Q: The target is the bacterial UPF0237 protein UC3_00833, or possibly one domain of it: MRGILTVVGKDKVGIIAGVSQELAALNLNILDVSQTIMDNYFTMMMVLSLEKSTVSFEEIREKLNVLGQSLGVTIHIQNEEIFNTMHKL

The starting binder is this nanobody: QLQLVESGGGLVQPGGSLRLSCAASGFTGRVLFEAWVRQPHGKGLEYIATIFISDGNTYYSDSVKGRFTISRDNAKNTLYLQMNSLKPEDTAMYYCARLDLSGGGLHFYKGQGTQVTVSS

Structure prediction before any mutation:
Amino acid sequence: MRGILTVVGKDKVGIIAGVSQELAALNLNILDVSQTIMDNYFTMMMVLSLEKSTVSFEEIREKLNVLGQSLGVTIHIQNEEIFNTMHKL
Amino acid sequence: QLQLVESGGGLVQPGGSLRLSCAASGFTGRVLFEAWVRQPHGKGLEYIATIFISDGNTYYSDSVKGRFTISRDNAKNTLYLQMNSLKPEDTAMYYCARLDLSGGGLHFYKGQGTQVTVSS
């Protein structure tokens, strides 16, 4: 199972490092990364492998949401299969 | 070709309400999210509301949480912002924005905006 992680917030030092540390703690492997700058905002998308996680997708989503609050950014994770299926229609 | 067109702005008294719309056309990429972004005169952009299209989850800035509601009509390809309990501080140009994934990359789009003025 793969997930799509999206991070949106003001461009500031330490966002990528903080996100990467949490992914390692959740045993989530990063398969791909894309990013862009939108005016003064940072946006990053990651494709993650969730196969080695010992916790549910809902717990992953909640922990990443809490991390987003502490970093002052929006962090959202969604199921890759649902994302791909919805946009094919 | 690719267009985001905002509408619904105007002059409103404090405490009033407005509903903004954003019609999207010509897009073929996979949309990650759509958002409302505002810019008060002479100031920077502020992301105020975001919706992730695949699961419908929404996020709000603290400045608008509880007063504004983002929603989307997927059949009409139209994004909305319901703005209630408006304050003079909400006066700004409001833009809809969209982030697509295509060709292995992220593509950001922003419309031309609609003006909202909150004044007594």
């Amino acid at each position: 199972m793969r997930g799509i992680l999206t991070v949106v917030g003001k461009d500031k030092v330490g966002i990528i490092a903080g996100v990467s540390q949490e992914l390692a703690a959740l045993n989530l492997n990063i398969l791909d990364v894309s990013q862009t700058i939108m005016d003064n905002y940072f946006t990053m998308m990651m494709v993650l492998s969730l196969e080695k996680s010992t916790v549910s997708f809902e717990e992953i989503r909640e922990k990443l949401n809490v991390l987003g609050q502490s970093l002052g950014v929006t962090i959202h994770i969604q199921n890759e299969e649902i994302f791909n299926t919805m946009h094919k229609l | 070709q690719l267009q985001l067109v905002e509408s619904g702005g105007g002059l409103v008294q404090p405490g009033g309400s407005l509903r903004l719309s954003c019609a999207a056309s010509g897009f073929t990429g996979r949309v990650l999210f759509e958002a409302w972004v505002r810019q008060p005169h002479g100031k920077g952009l502020e992301y105020i509301a975001t919706i992730f299209i695949s699961d419908g989850n929404t996020y709000y800035s603290d400045s608008v949480k509880g007063r504004f509601t983002i929603s989307r009509d997927n059949a009409k390809n139209t994004l909305y912002l319901q703005m209630n309990s408006l304050k003079p501080e909400d006066t700004a140009m409001y833009y809809c924005a969209r982030l697509d994934l295509s060709g292995g990359g992220l593509h950001f789009y922003k419309g031309q905006g609609t003006q909202v003025t909150v004044s007594s």

How does it sit on the target?

A: All the structures and binding outcomes here come from computation, not measurement. Numbering runs sequentially along each chain, without an antibody scheme.

The nanobody covers the target's strands and a neighbouring helix. In CDR1, R30 hydrogen-bonds to target N84, L32 lies against target M45 and F83, and F33 covers target T6 and V8. In and beside CDR2, F52, D55, N57 and Y59 surround target H76. CDR3 rests hydrophobic side chains on target S34 to T36, M38, T43 and M45, while framework Y47 meets target V8, M38 and Y41.

Q: Should the binder swaps F52I/D55I go into affinity maturation?

A: No; predicted binding is far weaker. F52 lies across target T6, T74 and H76, and D55 hydrogen-bonds to that histidine. Isoleucine offers neither a flat ring nor a polar group, so either swap could be responsible. The variant has no reliable pose.

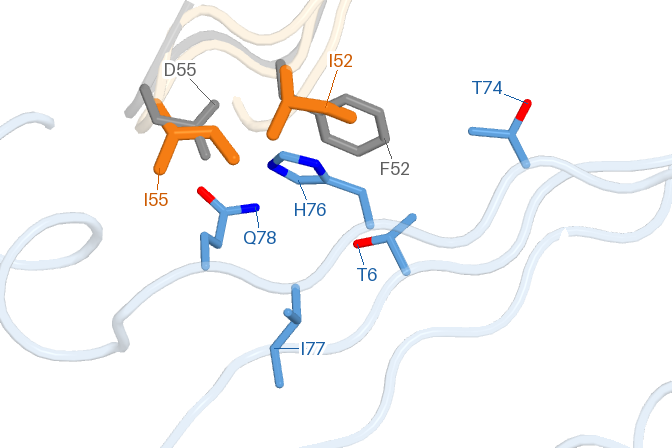
F52I/D55I on the earlier pose near target T6, T74 and H76, with old side chains gray, new ones orange and target residues blue. Throughout, dashed lines are the polar contacts of just the one model drawn; the description keeps to bonds found in a majority of the models.

Q: Tell me whether F52M alone improves affinity.

A: No, predicted affinity drops sharply, and the binder cannot be placed with confidence. Methionine is hydrophobic but flexible, which suggests that the patch around target H76 needs the broad, rigid face of phenylalanine.

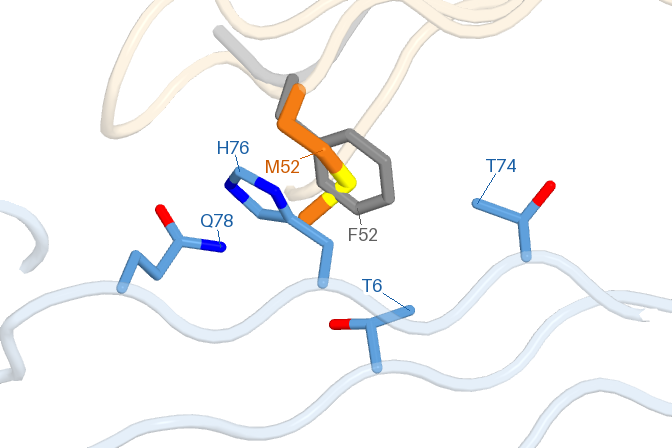
F52M laid onto the earlier pose beside target T6, T74 and H76.

Q: Does R30Y/L32G/I53V gain or lose affinity?

A: It is predicted to lose affinity. The original residues all touch the target's stretch from F83 to H87, with L32 also reaching target M45. Glycine may leave a gap there, but the new pose is uncertain and no swap is isolated.

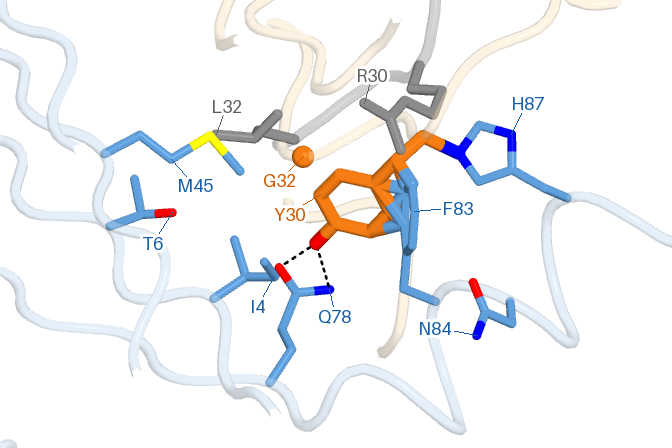
R30Y and L32G near target M45, F83, N84 and H87.

Q: How does F52N/Y59H/L101M rank against the best design so far?

A: Far below it in predicted binding, with no dependable pose. The rings of F52 and Y59 both cover target T74 and H76, while L101 touches target M45. Losing F52 could be enough, judging by F52M, though the other swaps may contribute.

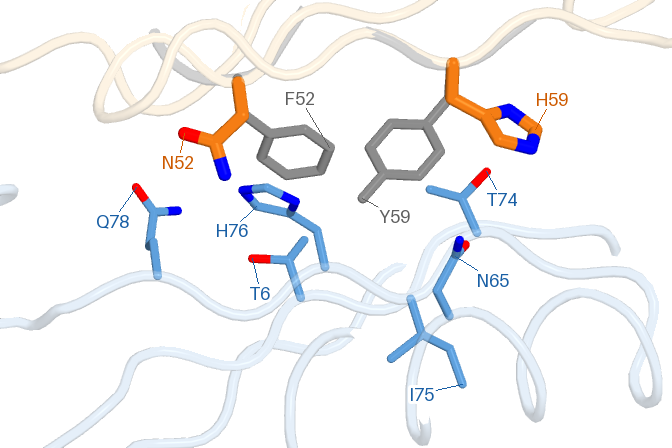
Y59H and F52N on the earlier pose near target T74, I75 and H76.

Q: Would S54T/N57G be a stronger or a weaker candidate?

A: Stronger, by prediction, so both swaps carry forward. T54 keeps serine's hydrogen bond to target Q78 and, with an extra methyl, rests against target Q78 and I82 in place of F83. G57 gives up most of its contact with target H76. Elsewhere, F52 reaches target Q78 and D55 forms a salt bridge with target R61. Neither swap can be credited alone.

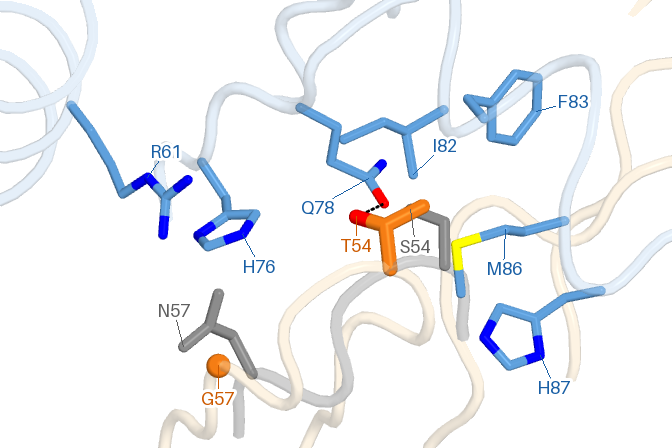
S54T/N57G with target R61, H76, Q78 and I82.

Q: Is L32V worth adding to that design?

A: No; it is expected to weaken binding. Valine still touches target M45 and F83, along with T6, so the contacts do not explain the loss. Its shorter, beta-branched side chain may fill the space less well.

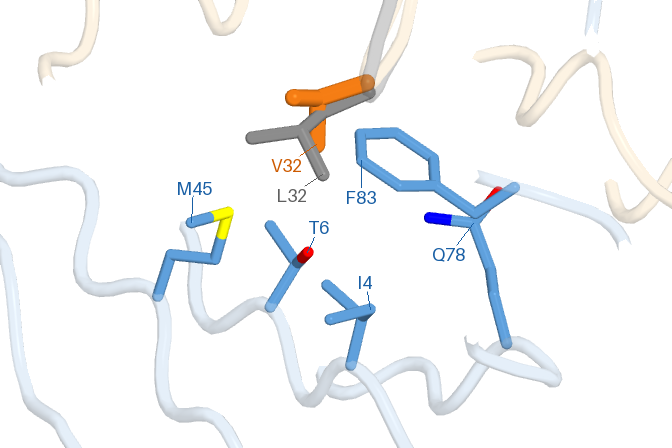
L32V among target T6, M45 and F83.

Q: Does E34M improve affinity?

A: Yes, predicted affinity improves, and M34 is kept. Glutamate has no consistent target contact, whereas methionine meets L89, the last target residue shown. Replacing a charge with a hydrophobic chain plausibly accommodates that leucine. Binder K110 also gains a salt bridge to target D39, while T54 leaves target Q78 and picks up target H87.

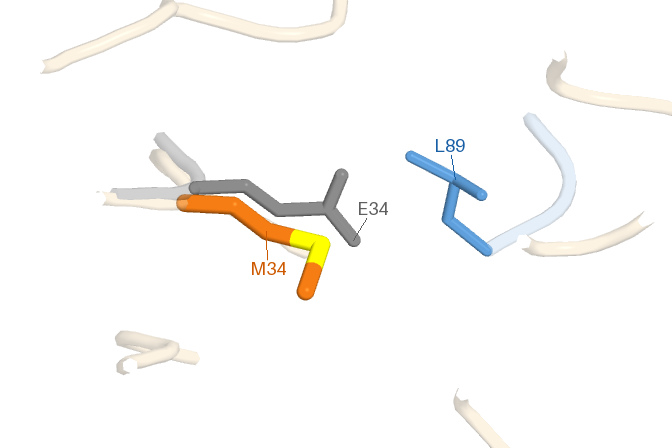
E34M beside target L89.

Q: Explain whether F52M/T54S gains or loses affinity.

A: It loses a great deal of predicted affinity and has no trustworthy pose. T54 touches target I82, F83 and H87, but trimming it need not be the cause: removing the F52 ring from target H76 and its neighbours is already very costly alone.

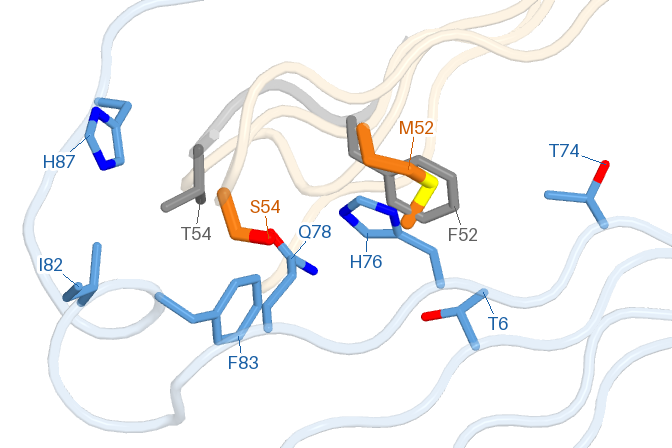
F52M/T54S on the earlier pose near target T74, H76, I82 and F83.

Q: Where does R30S/D55P/Y59F rank?

A: Far below the best design so far in computed binding. R30 leans on target F83 and N84, D55 and Y59 hydrogen-bond to target H76, and Y59 also bonds to the backbone of target I75. The swaps remove those bonding groups, and proline may distort CDR2. The pose is unresolved, and the effects cannot be separated.

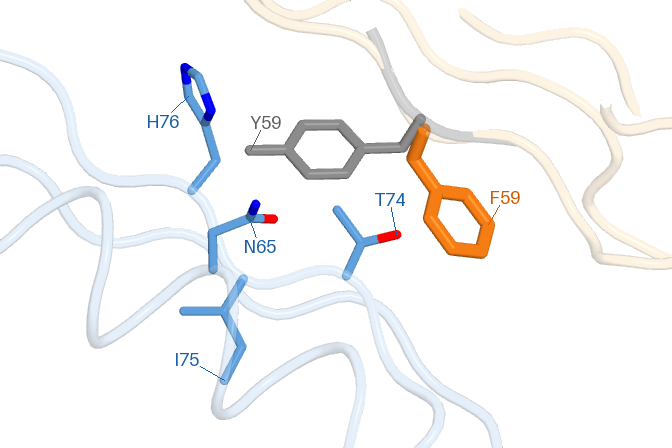
Y59F on the earlier pose beside target T74, I75 and H76.

Q: Would L32H make a stronger or a weaker binder?

A: Weaker, as modelled. Leucine touches target T6 and F83; histidine hydrogen-bonds to that threonine and lies against target M45 and F83. Despite further new hydrogen bonds, M34 loses target L89 and Y47 loses target M38. A polar ring seems a poorer fit for this largely hydrophobic spot.

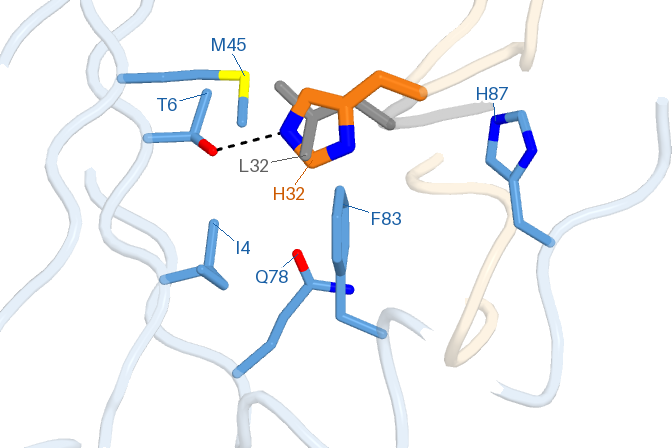
L32H with target T6, M45 and F83.

Q: Should T54S/L101I/F108N be taken forward?

A: Yes; it is predicted to boost binding and becomes the best design so far. S54 regains the hydrogen bond to target Q78 while giving up target I82. I101 touches target M45 and F83 just as leucine does. N108 trades contact with target M38 for a hydrogen bond to target T36, and K110 settles against that methionine, losing its salt bridge. The gain belongs to the three swaps together.

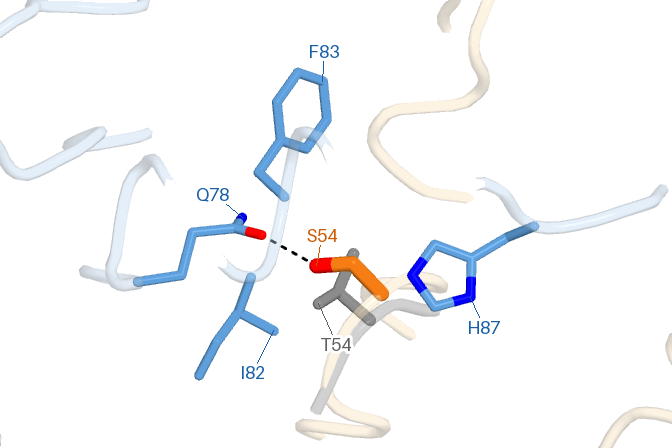
T54S near target Q78, I82, F83 and H87.

Q: Tell me whether L32S/F33T improves affinity.

A: No, computed affinity falls steeply, and no convincing pose emerges. L32 and F33 together cover target T6, V8, T43, M45 and F83. Two small polar side chains probably leave too much of that surface uncovered.

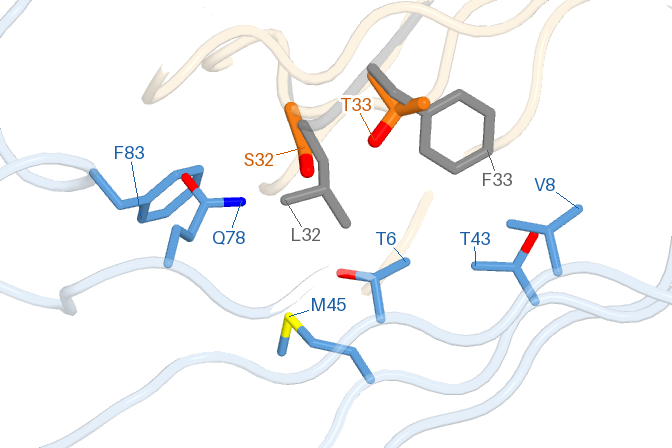
L32S/F33T on the earlier pose over target T6, V8, T43 and M45.

Q: Does F52Q/S54G/N108D gain or lose affinity?

A: It loses heavily in the predictions. Q52 hydrogen-bonds to target T6 and still touches target H76, but no longer T74. G54 cannot make serine's bond to target Q78 and only grazes the helix nearby. D108 keeps the bond to target T36. Elsewhere, F33 loses target T6 and M34 loses target L89. The missing F52 ring is a likely contributor, though this round does not isolate it.

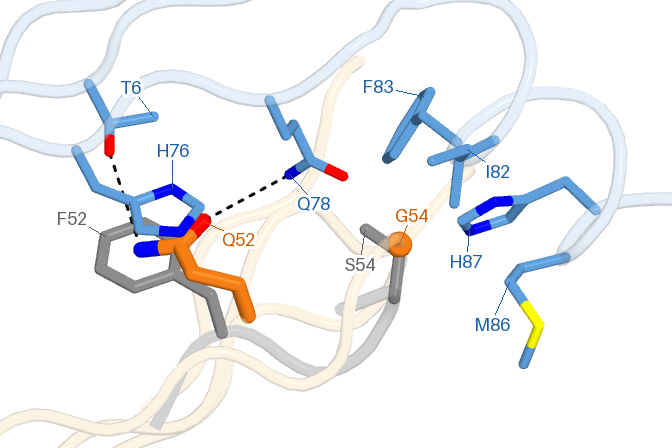
F52Q and S54G near target T6, H76, Q78 and F83.

Q: How should V31I/F52S/D55S be ranked?

A: Far below the best design so far for predicted binding, without a reliable pose. V31 only brushes target F83 and L89, so the likelier cause is shrinking F52 and D55, which both hold target H76.

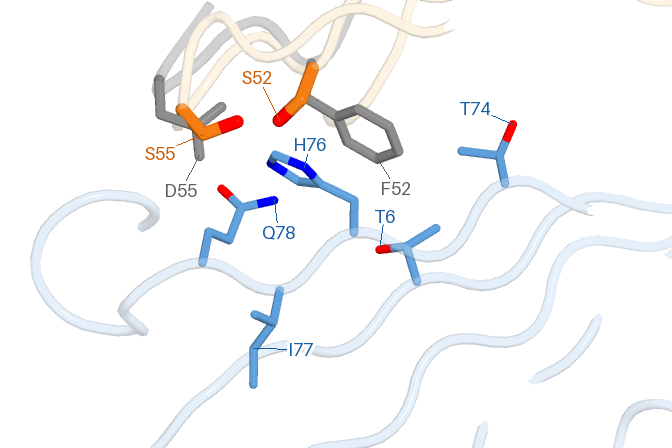
F52S and D55S on the earlier pose by target T6, T74 and H76.

Q: Would F33Y be stronger or weaker?

A: Neither; predicted binding is about equal, and F33 stays. Tyrosine keeps the ring against target V8 and T43 and adds a hydrogen bond to the latter. Contact with target T6 disappears, as do bonds from binder N77 and R98 to the backbone of target L89, so gains and losses may cancel.

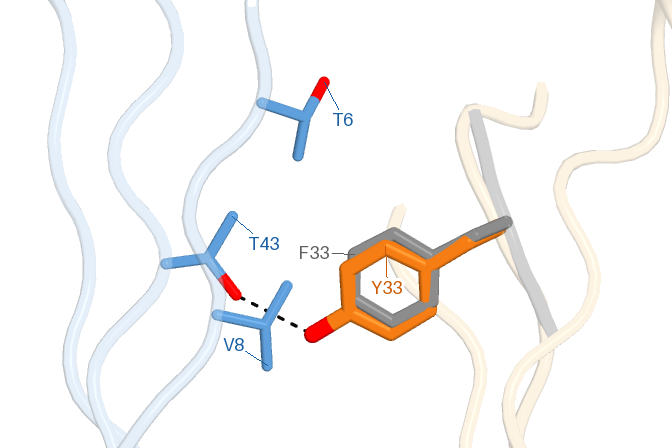
F33Y beside target T6, V8 and T43.

Q: Should N108F go into the design?

A: It is optional; modelled binding is about the same, and N108 stays. Phenylalanine returns to target M38 in place of the bond to target T36, and K110 regains its salt bridge to target D39, among other shifts. Both arrangements seem workable, suggesting that F108N does not by itself drive the earlier gain.

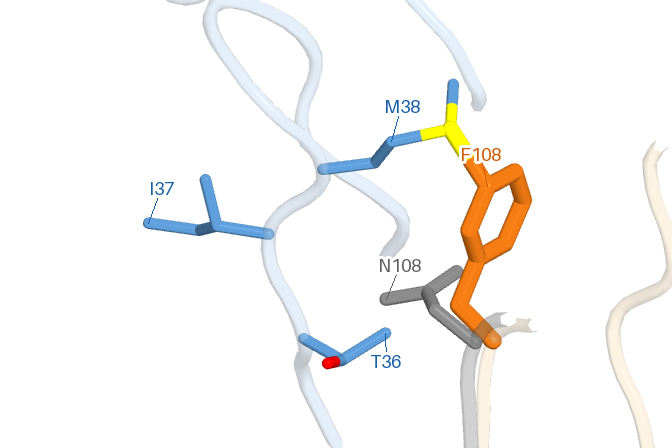
N108F beside target T36, I37 and M38.

Q: Does F52T/I101W/N108M improve affinity?

A: No, expected affinity is far lower, and the pose is uncertain. Threonine removes the ring beside target H76, tryptophan may crowd target M45 and F83, and methionine cannot replace asparagine's bond to target T36. The first swap may suffice, given the other rounds that replace F52.

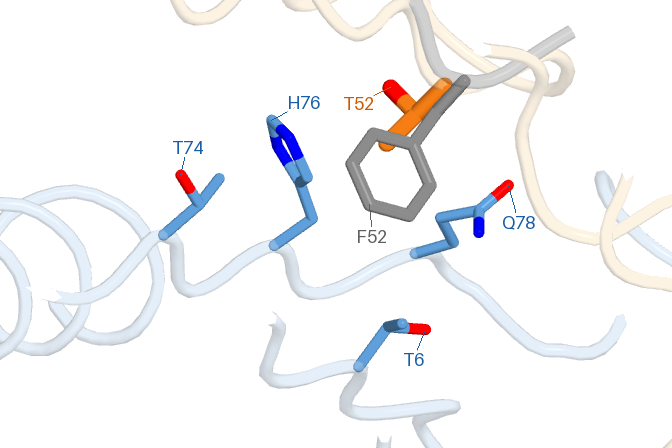
F52T near target T6, T74 and H76.

Q: Does L32F gain or lose affinity?

A: It is predicted to lose a great deal. Phenylalanine keeps leucine's contacts with target T6, M45 and F83 and adds target I4. However, R30, F33 and M34 lose their packing against target N84, T6 and L89, respectively. The larger ring may push its neighbours out of place.

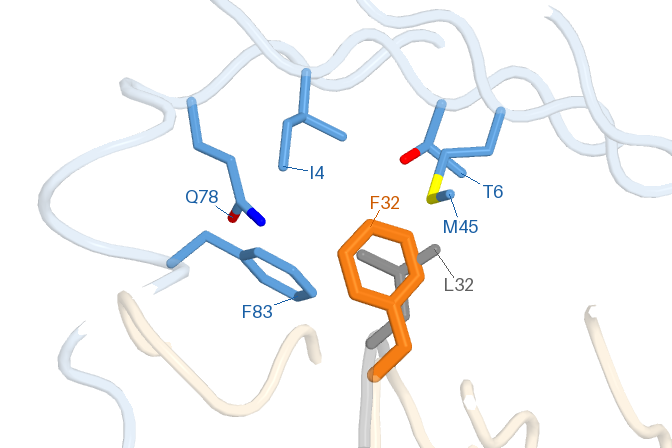
L32F among target I4, T6, M45 and F83.

Q: How does R30M rank against the best design so far?

A: Below it in predicted binding. Methionine keeps contact with target F83 and reaches target H87, but lacks arginine's hydrogen bond to target N84. Binder M34, I53 and R72 all lose contact with target L89, so arginine may help position the target's tail.

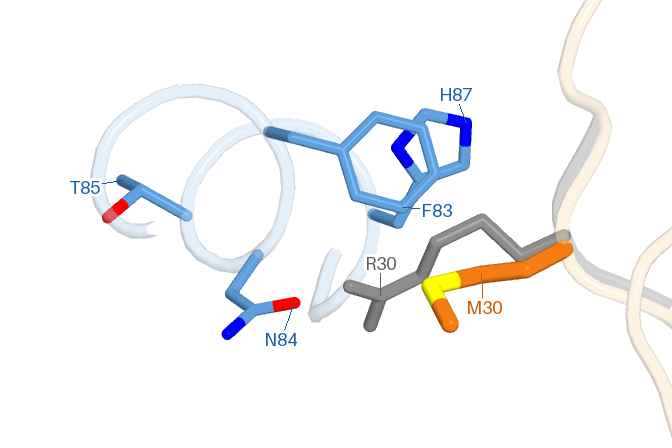
R30M near target F83, N84 and H87.

Q: Which design ranks highest overall?

A: The one carrying E34M/N57G/L101I/F108N, with position 54 back to serine. It has a confidently modelled interface and far better predicted binding than the start.

Its sequence is: QLQLVESGGGLVQPGGSLRLSCAASGFTGRVLFMAWVRQPHGKGLEYIATIFISDGGTYYSDSVKGRFTISRDNAKNTLYLQMNSLKPEDTAMYYCARLDISGGGLHNYKGQGTQVTVSS

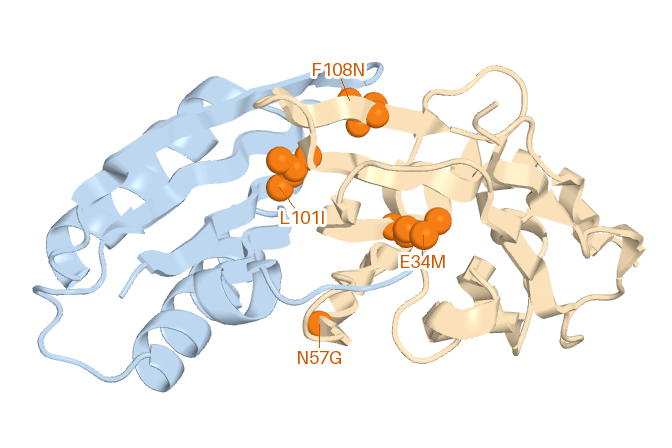
The final complex, with the target pale blue, the binder pale orange and side chains that differ from the start as orange spheres.

Q: What does this target want from a binder?

A: The predictions favor phenylalanine at binder position 52, against target T6, T74 and H76; every variant replacing it fares far worse. D55 and Y59 add hydrogen bonds to that histidine, though neither is changed alone.

In CDR1, they favor arginine at 30 for target N84, leucine at 32 against target M45 and F83, and phenylalanine or tyrosine at 33 over target V8 and T43. Methionine at 34 suits target L89, whose backbone is held by binder N77 and R98.

There is more latitude elsewhere. Serine or threonine at 54 and leucine or isoleucine at 101 all appear in improved designs, and 108 accepts asparagine or phenylalanine.

The predictions argue against removing the F52 ring, stripping the polar tip from R30, keeping glutamate at 34, or making position 32 smaller, bulkier or polar, even when a swap adds a contact.